Designing a minibinder against a plasmid stabilization protein

Our target was a plasmid stabilization protein from Planctomycetota, or possibly one domain of it. The site ran across strand residues, neighbouring loops and a helical patch, mixing positive charges with greasy side chains.

Here is the target sequence: MYTVRLKPQAQKFIEGQSKKVRRQLIQRIEALQEYPRPPASKCLDAHKKIYRVRSGNYRILYQIKDKELLVIVAKAGDRKDIYNNLKALLQSLSKG

And here is the starting binder, 89 residues long: LSEILSEFYDRVDRLAAGDWRRFLRSADRVADRYARRVRAEKARRPSISDDEAADAIDDIDAVVALARLYAGDPEVFLERVREVRRENQ

Folding the sequences together gives this model.
């Protein structure tokens, strides 16, 4: 079972959503503890193990560290905005 | 929709390998063209779910995001897109 940690940006986005949307996103994130690569997920970077999982109109970007049994949730956002500033996001994840 | 995505990946590979600067200038238009094809096919075929169409459009948008990320290095871009394509098959 993986440990899930949320980066501040992802936590802030989720906390800013309505109660219903926040619960929806948290349920999807908690499911990653058992299955970090569910059928609804897609790889975005095989080298750095960056993945996207969909939740309705929202997207969650996360990194899987299999050796540490760790999922780092890097960003959550609307489908239209999720890839904004991707370079800065990936740079922050390269430190682990 | 996998046929449309396959054509998109093939198109991107050819364009990026042929003339990288031109591809970067046109990447949004190429992505929009294929996204419109996905939406049209979804509208034509009732069996295609909203989620399936959204996933295909997300895959298209992700390639454009990777092109911007690796704008300085077309060989890395091509390698990463090919890896992602394989991983998601």
């Amino acid at each position: 079972m993986y440990t899930v940690r949320l980066k501040p940006q992802a936590q802030k986005f989720i906390e800013g959503q309505s109660k219903k949307v926040r619960r929806q996103l948290i349920q999807r994130i908690e499911a990653l503890q058992e299955y970090p690569r569910p059928p609804a997920s897609k790889c975005l970077d095989a080298h750095k193990k960056i993945y996207r999982v969909r939740s309705g109109n929202y997207r969650i970007l996360y990194q899987i560290k299999d050796k540490e049994l760790l999922v780092i949730v890097a960003k959550a956002g609307d489908r239209k905005d999720i890839y904004n500033n991707l370079k800065a996001l990936l740079q922050s994840l390269s430190k682990g | 929709l996998s046929e449309i995505l396959s054509e998109f990946y093939d198109r991107v590979d050819r364009l990026a390998a042929g003339d990288w600067r031109r591809f970067l200038r046109s990447a949004d238009r190429v992505a929009d063209r294929y996204a419109r094809r996905v939406r049209a096919e979804k509208a034509r075929r009732p069996s295609i779910s909203d989620d399936e169409a959204a996933d295909a459009i997300d895959d298209i948008d992700a390639v454009v995001a990777l092109a911007r990320l690796y704008a300085g290095d077309p060989e890395v871009f091509l390698e990463r897109v090919r890896e992602v394509r394989r991983e998601n098959q």

The target's strands offered K42, C43, L44, D45, R52, R54 and R59, its loops A40, A46 and H47, and its helices R79, Y83, L86, K87 and L90. The binder met them with helices 4 and 5.

Every structure and binding effect here was predicted by computer, and none was measured at the bench. Each candidate was made by mutating the best binder so far, which I'll call the reference, and was compared with it.

1. With D59M and V76L in place, the target was predicted to be engaged worse than by the reference. On binder helix 4, D59 had formed salt bridges with the target's K42 and R52; methionine traded these for packing against K42 and L44. Position 76, on helix 5, made no lasting contact either way, and we could not divide the blame.

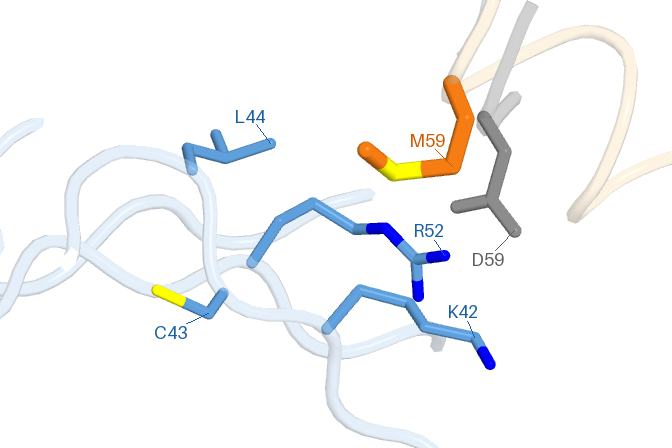
D59M near the target's K42, C43, L44 and R52, with the old side chain in gray, the new one in orange and target residues in blue. Here and below, any dashes link polar atoms that lie close in one sampled model; some don't hold up in repeat predictions, and the text doesn't count them.

2. With R80F and E87Q, the binder was expected to bind far less tightly. On helix 5, R80 had rested against the target's H47, and E87 against its C43. The candidate could not be placed reliably, so we had no new contacts to explain the loss.

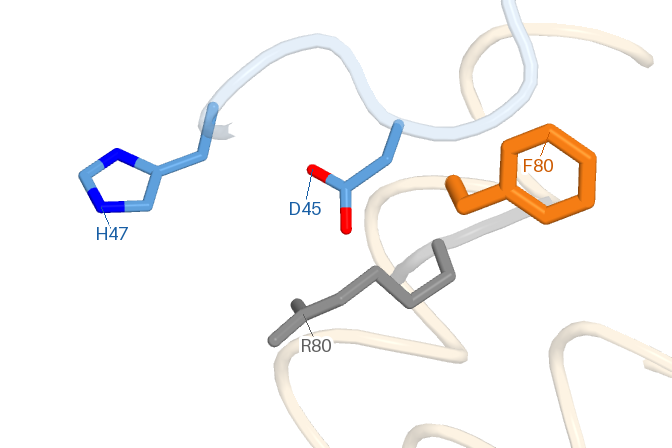
R80F beside the target's D45 and H47.

3. The thing to know about D51F, D55N and D61Y is that together they greatly weakened the predicted interaction. Binder D51 and D55 had formed salt bridges with the target's R54, and D61 had touched its Y83. No trustworthy complex emerged. Stripping negative charge from a helix that faced arginines was a plausible cause.

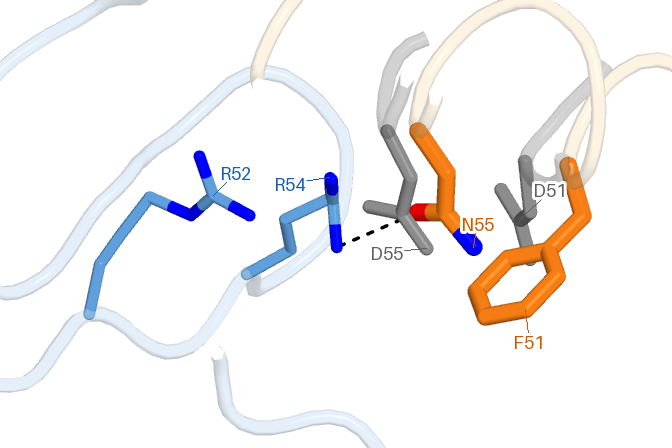
D55N and D51F beside the target's R52 and R54.

4. A27P made the binder bind better in the prediction, and it became part of the reference. Neither residue at this helix 3 position had a steady hold on the target, and the binder's D61 actually eased away from target Y83. Proline restricts the backbone and may have influenced the fold, but the contacts did not explain the gain.

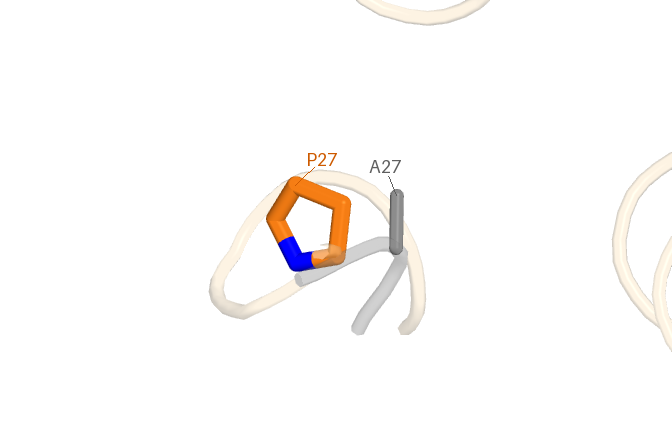
A27P, with no target residue near enough to be drawn.

5. In the candidate with D58H and D61L, the modelled association was weaker than in the reference. Binder D58 had formed salt bridges with the target's R52 and R59. Histidine instead hydrogen-bonded to R52 and lay among L44, Y83 and L86, while the new leucine firmed up a faint contact with Y83. But the binder shifted, and its L69 left the target's K87 and L90. The added packing apparently did not repay those losses.

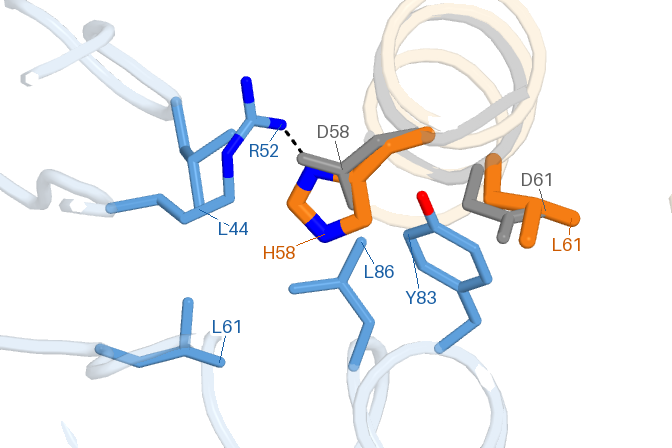
D58H and D61L among the target's L44, R52, Y83 and L86, with the old binder laid onto the new pose.

6. With A53V and L69V in place, predicted engagement was better than the reference's, and both mutations were carried forward. Binder L69 had touched the target's K87 and L90; the shorter valine kept those and added L86, suggesting a snugger fit. Position 53, also on helix 4, stayed out of contact, though its neighbour A54 now met target R54. Either mutation could have contributed.

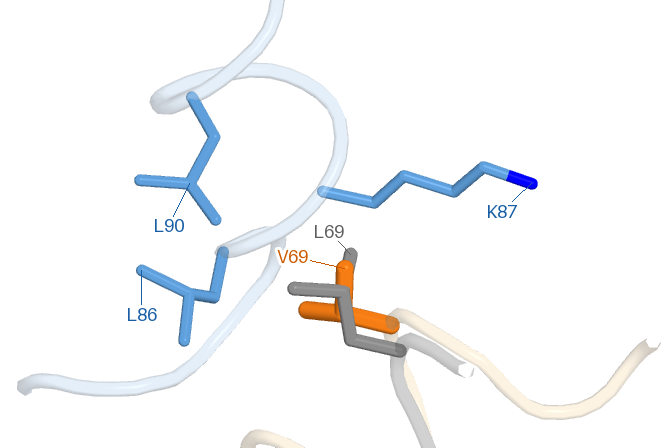
L69V against the target's L86, K87 and L90.

7. With D59W, A62I and A65R, we expected the binder to hold less tightly. Tryptophan leaned on the target's K42 but gave up the salt bridges to K42 and R52. Isoleucine reached target L44 and Y83, which alanine had only grazed, and arginine added a hydrogen bond to the backbone of Y83. Individually these new contacts looked reasonable, but together the larger side chains may have crowded helix 4.

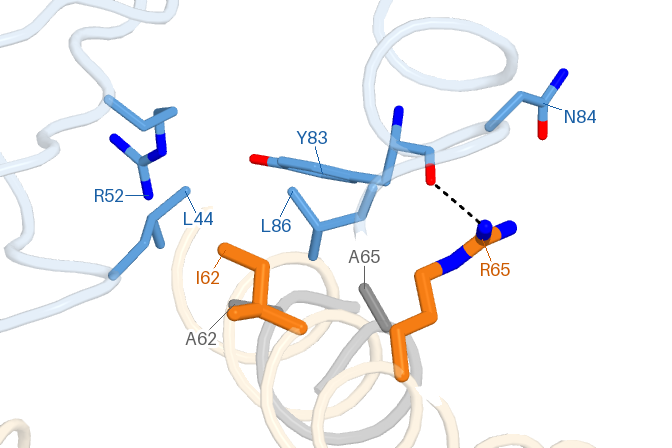
A62I and A65R near the target's L44, R52, Y83 and L86.

8. Together, A62R, A65R and V84W sharply weakened the predicted interaction. Binder A62 and A65 had sat near the target's Y83, and V84 against its C43 and L44. No dependable binding arrangement was found. Extra bulk, or positive charge brought toward a basic surface, might have been responsible.

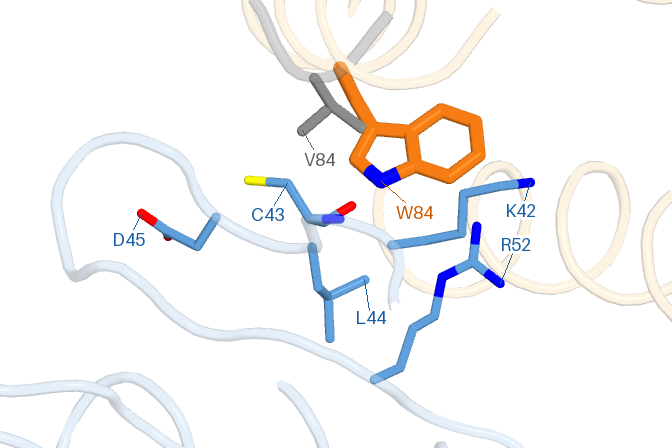
V84W near the target's K42, C43, L44, D45 and R52, with the candidate laid onto the earlier design's pose.

9. E7R, D59M and A62V gave better computed binding, and all three entered the reference. Valine at 62 turned alanine's glancing approach into packing with the target's L44 and Y83. Methionine lay along target K42, and although the salt bridges from 59 went, binder D55 and D58 picked up target R52. Position 7, on helix 1, stayed out of contact. Recall that D59M had also appeared in candidate 1, so its company seemed to matter, and no mutation could claim the credit alone.

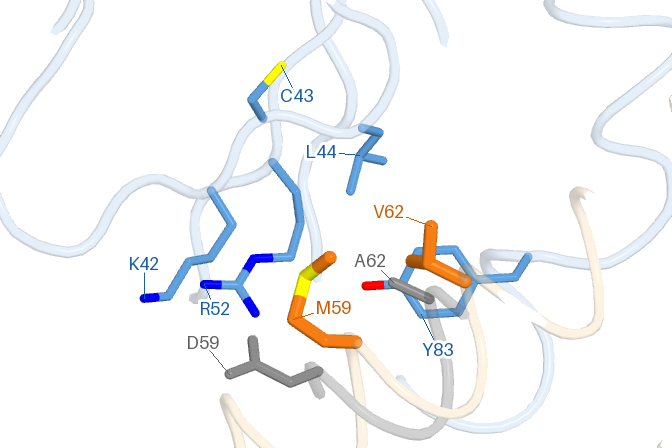
D59M and A62V among the target's K42, C43, L44, R52 and Y83.

10. In the N88D candidate, the predicted hold on the target was far weaker than in the reference. Binder N88, on helix 5, had touched the target's K42 and C43 and hydrogen-bonded to the C43 backbone. Aspartate gained a salt bridge with K42 but lost C43, and binder D55 lost its bridge to target R52. An amide can donate a hydrogen bond where a carboxylate cannot, which probably mattered more than the new charge pair.

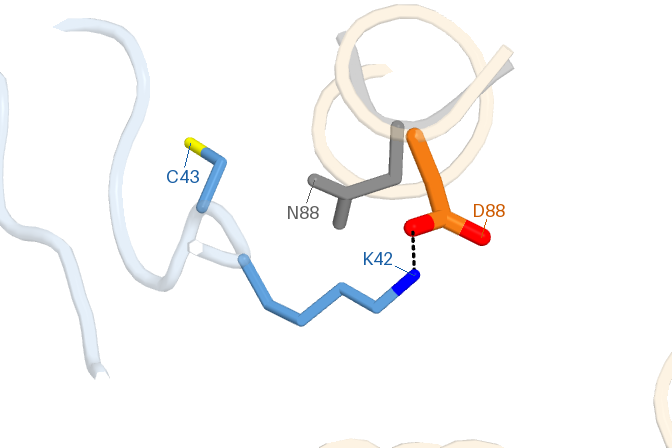
N88D beside the target's K42 and C43.

11. With M59Q and V84Q in place, the target was engaged much worse in the model. Glutamine at 59 left the target's K42 and merely brushed R52. At 84, glutamine replaced valine's packing against target L44 with a hydrogen bond to its backbone. Polar groups pay a price for leaving water, and here they seemed poor substitutes for greasy contact.

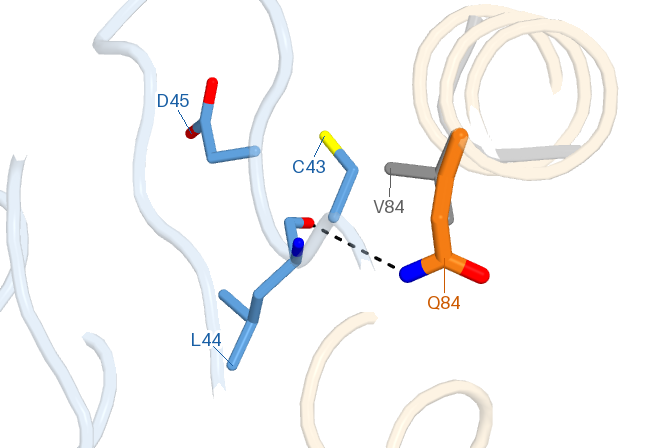
V84Q beside the target's C43, L44 and D45.

12. With R80L, the binder was expected to bind far less tightly. Arginine had lain against the target's H47, whereas leucine sat against D45, and binder E83 took up packing with H47. A hydrocarbon is a poor partner for aspartate, so this loop region probably preferred the long, positively charged side chain.

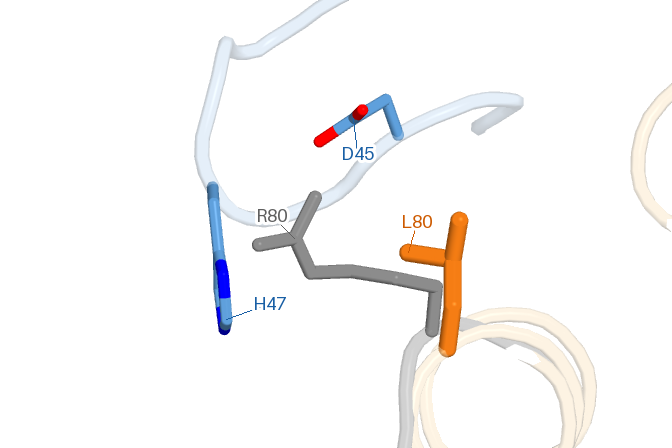
R80L beside the target's D45 and H47.

13. The thing to know about V62A and V69L is that they greatly weakened the predicted interaction. Both restored starting residues. Alanine lost the target's Y83 and scarcely reached L44, while leucine abandoned L86, K87 and L90 for Q91. The binder's L66 also came away from target L86. It looked as though the two valines had jointly seated helix 4.

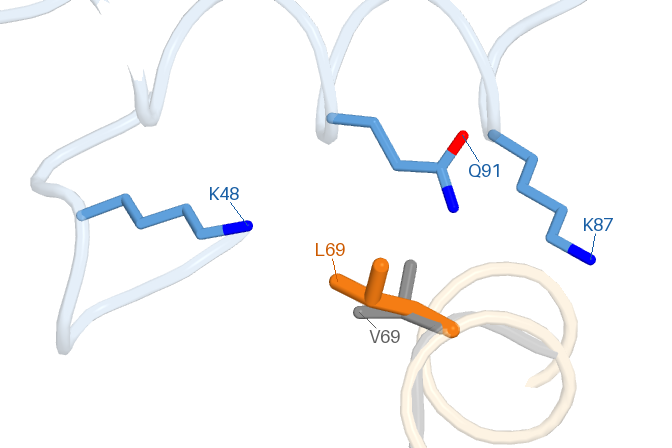
V69L near the target's K48, K87 and Q91, with the old binder laid onto the new pose.

14. V69M and Y70W made for worse predicted binding. Methionine kept valine's partners, the target's L86, K87 and L90, but tryptophan lost even the slight touch that tyrosine had with D45 and L90. Binder L66 again parted from target L86, perhaps because the larger residues disturbed the fit nearby.

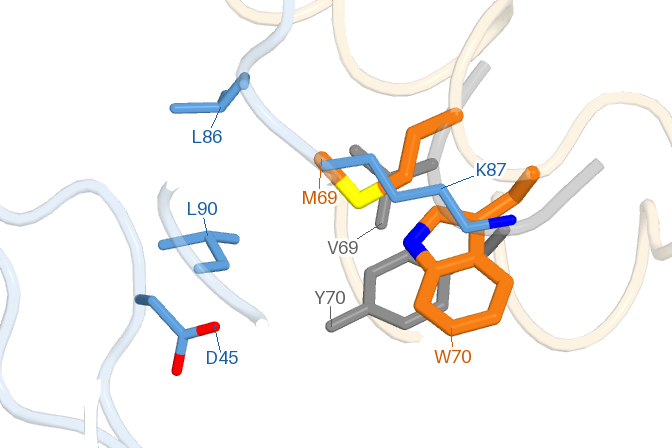
V69M and Y70W near the target's D45, L86, K87 and L90.

15. In the A65M candidate, the computed association was weaker than in the reference. Alanine had touched the target's L86, and methionine reached Y83 as well. However, binder L66 and V69 both lost L86. My reading is that the long side chain gained its contact at its neighbours' expense.

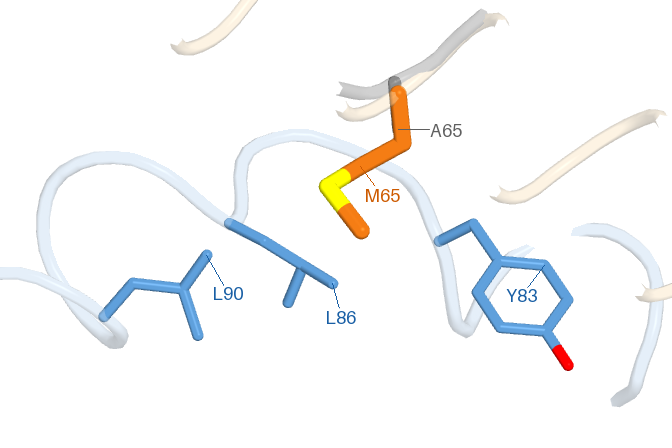
A65M among the target's Y83, L86 and L90.

16. With L24R, V69L and V76L in place, predicted engagement was far worse than the reference's. Leucine at 69 held the target's K87 and L90 but lost L86, as did binder L66. Positions 24, on helix 2, and 76 had no steady contact before or after, though changing them could have unsettled the binder's own fold.

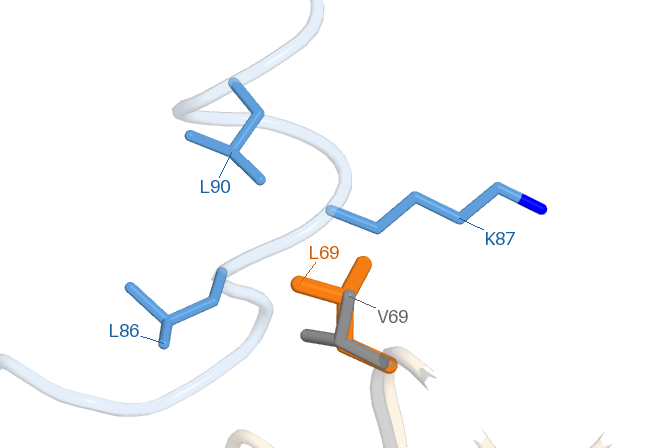
V69L against the target's L86, K87 and L90.

17. With V69I, the binder was expected to bind less tightly. Isoleucine kept the target's L86 and K87 but missed L90, and binder L66 slipped off L86. This mutation came alone and added just one carbon, suggesting that the spot was sized for valine.

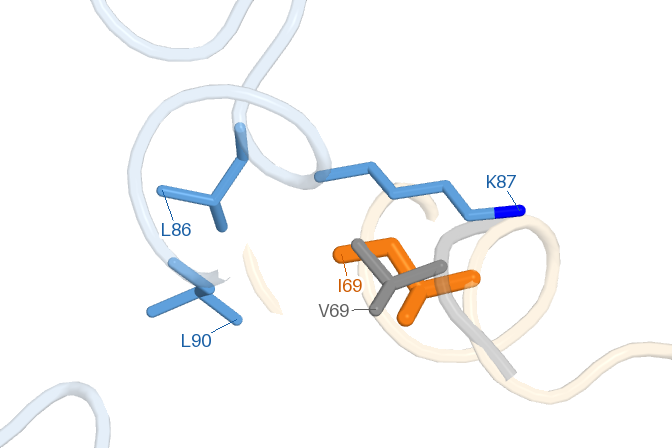
V69I beside the target's L86, K87 and L90.

18. Together, D61S and R80M weakened the predicted interaction. Serine preserved the contact with the target's Y83. Methionine kept H47 and spread onto D45 and A46, while binder L66 lost target L86. Both mutations removed a charge, and as with leucine at 80, an uncharged residue may have suited target D45 less well than arginine did.

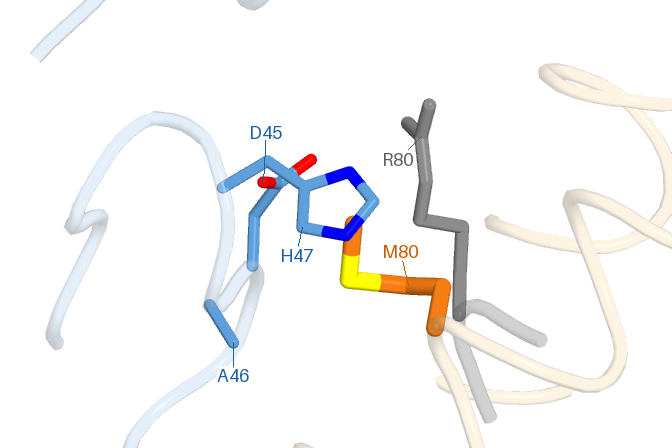
R80M beside the target's D45, A46 and H47.

The best design overall was therefore candidate 9, carrying E7R, A27P, A53V, D59M, A62V and L69V. It was predicted to bind far better than the starting binder, with a confidently modelled interface.

Here is its sequence: LSEILSRFYDRVDRLAAGDWRRFLRSPDRVADRYARRVRAEKARRPSISDDEVADAIDMIDVVVALARVYAGDPEVFLERVREVRRENQ

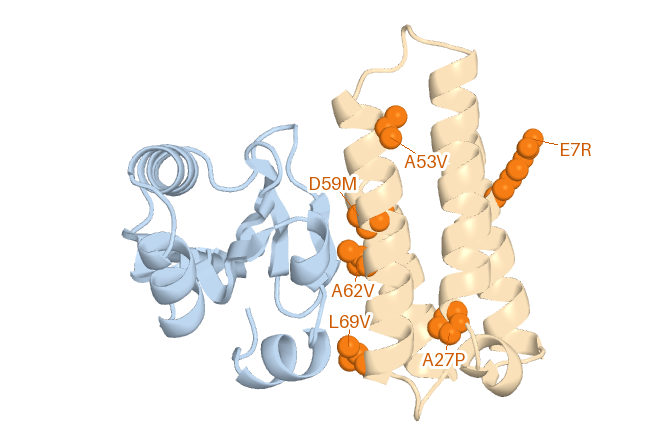
The whole final complex, with the target in pale blue, the binder in pale orange and side chains that differ from the start as orange spheres.

So what did this target want? On binder helix 4, the predictions favored aspartates at 51, 55 and 58, facing the target's R52, R54 and R59. Farther along, they favored compact hydrophobic residues: valine at 62 against target L44 and Y83, alanine at 65 beside L66 against target L86, and valine at 69 against target L86, K87 and L90. Methionine at 59 lay along target K42 in the best design, but its own worth remained uncertain.

On helix 5, the predictions favored keeping arginine at 80 against target H47, valine at 84 against target L44, and asparagine at 88 for its hydrogen bond to the backbone of target C43. They argued against stripping the acidic residues from helix 4, enlarging 65 or 69, making 80 hydrophobic, and trading the amide at 88 for a charge.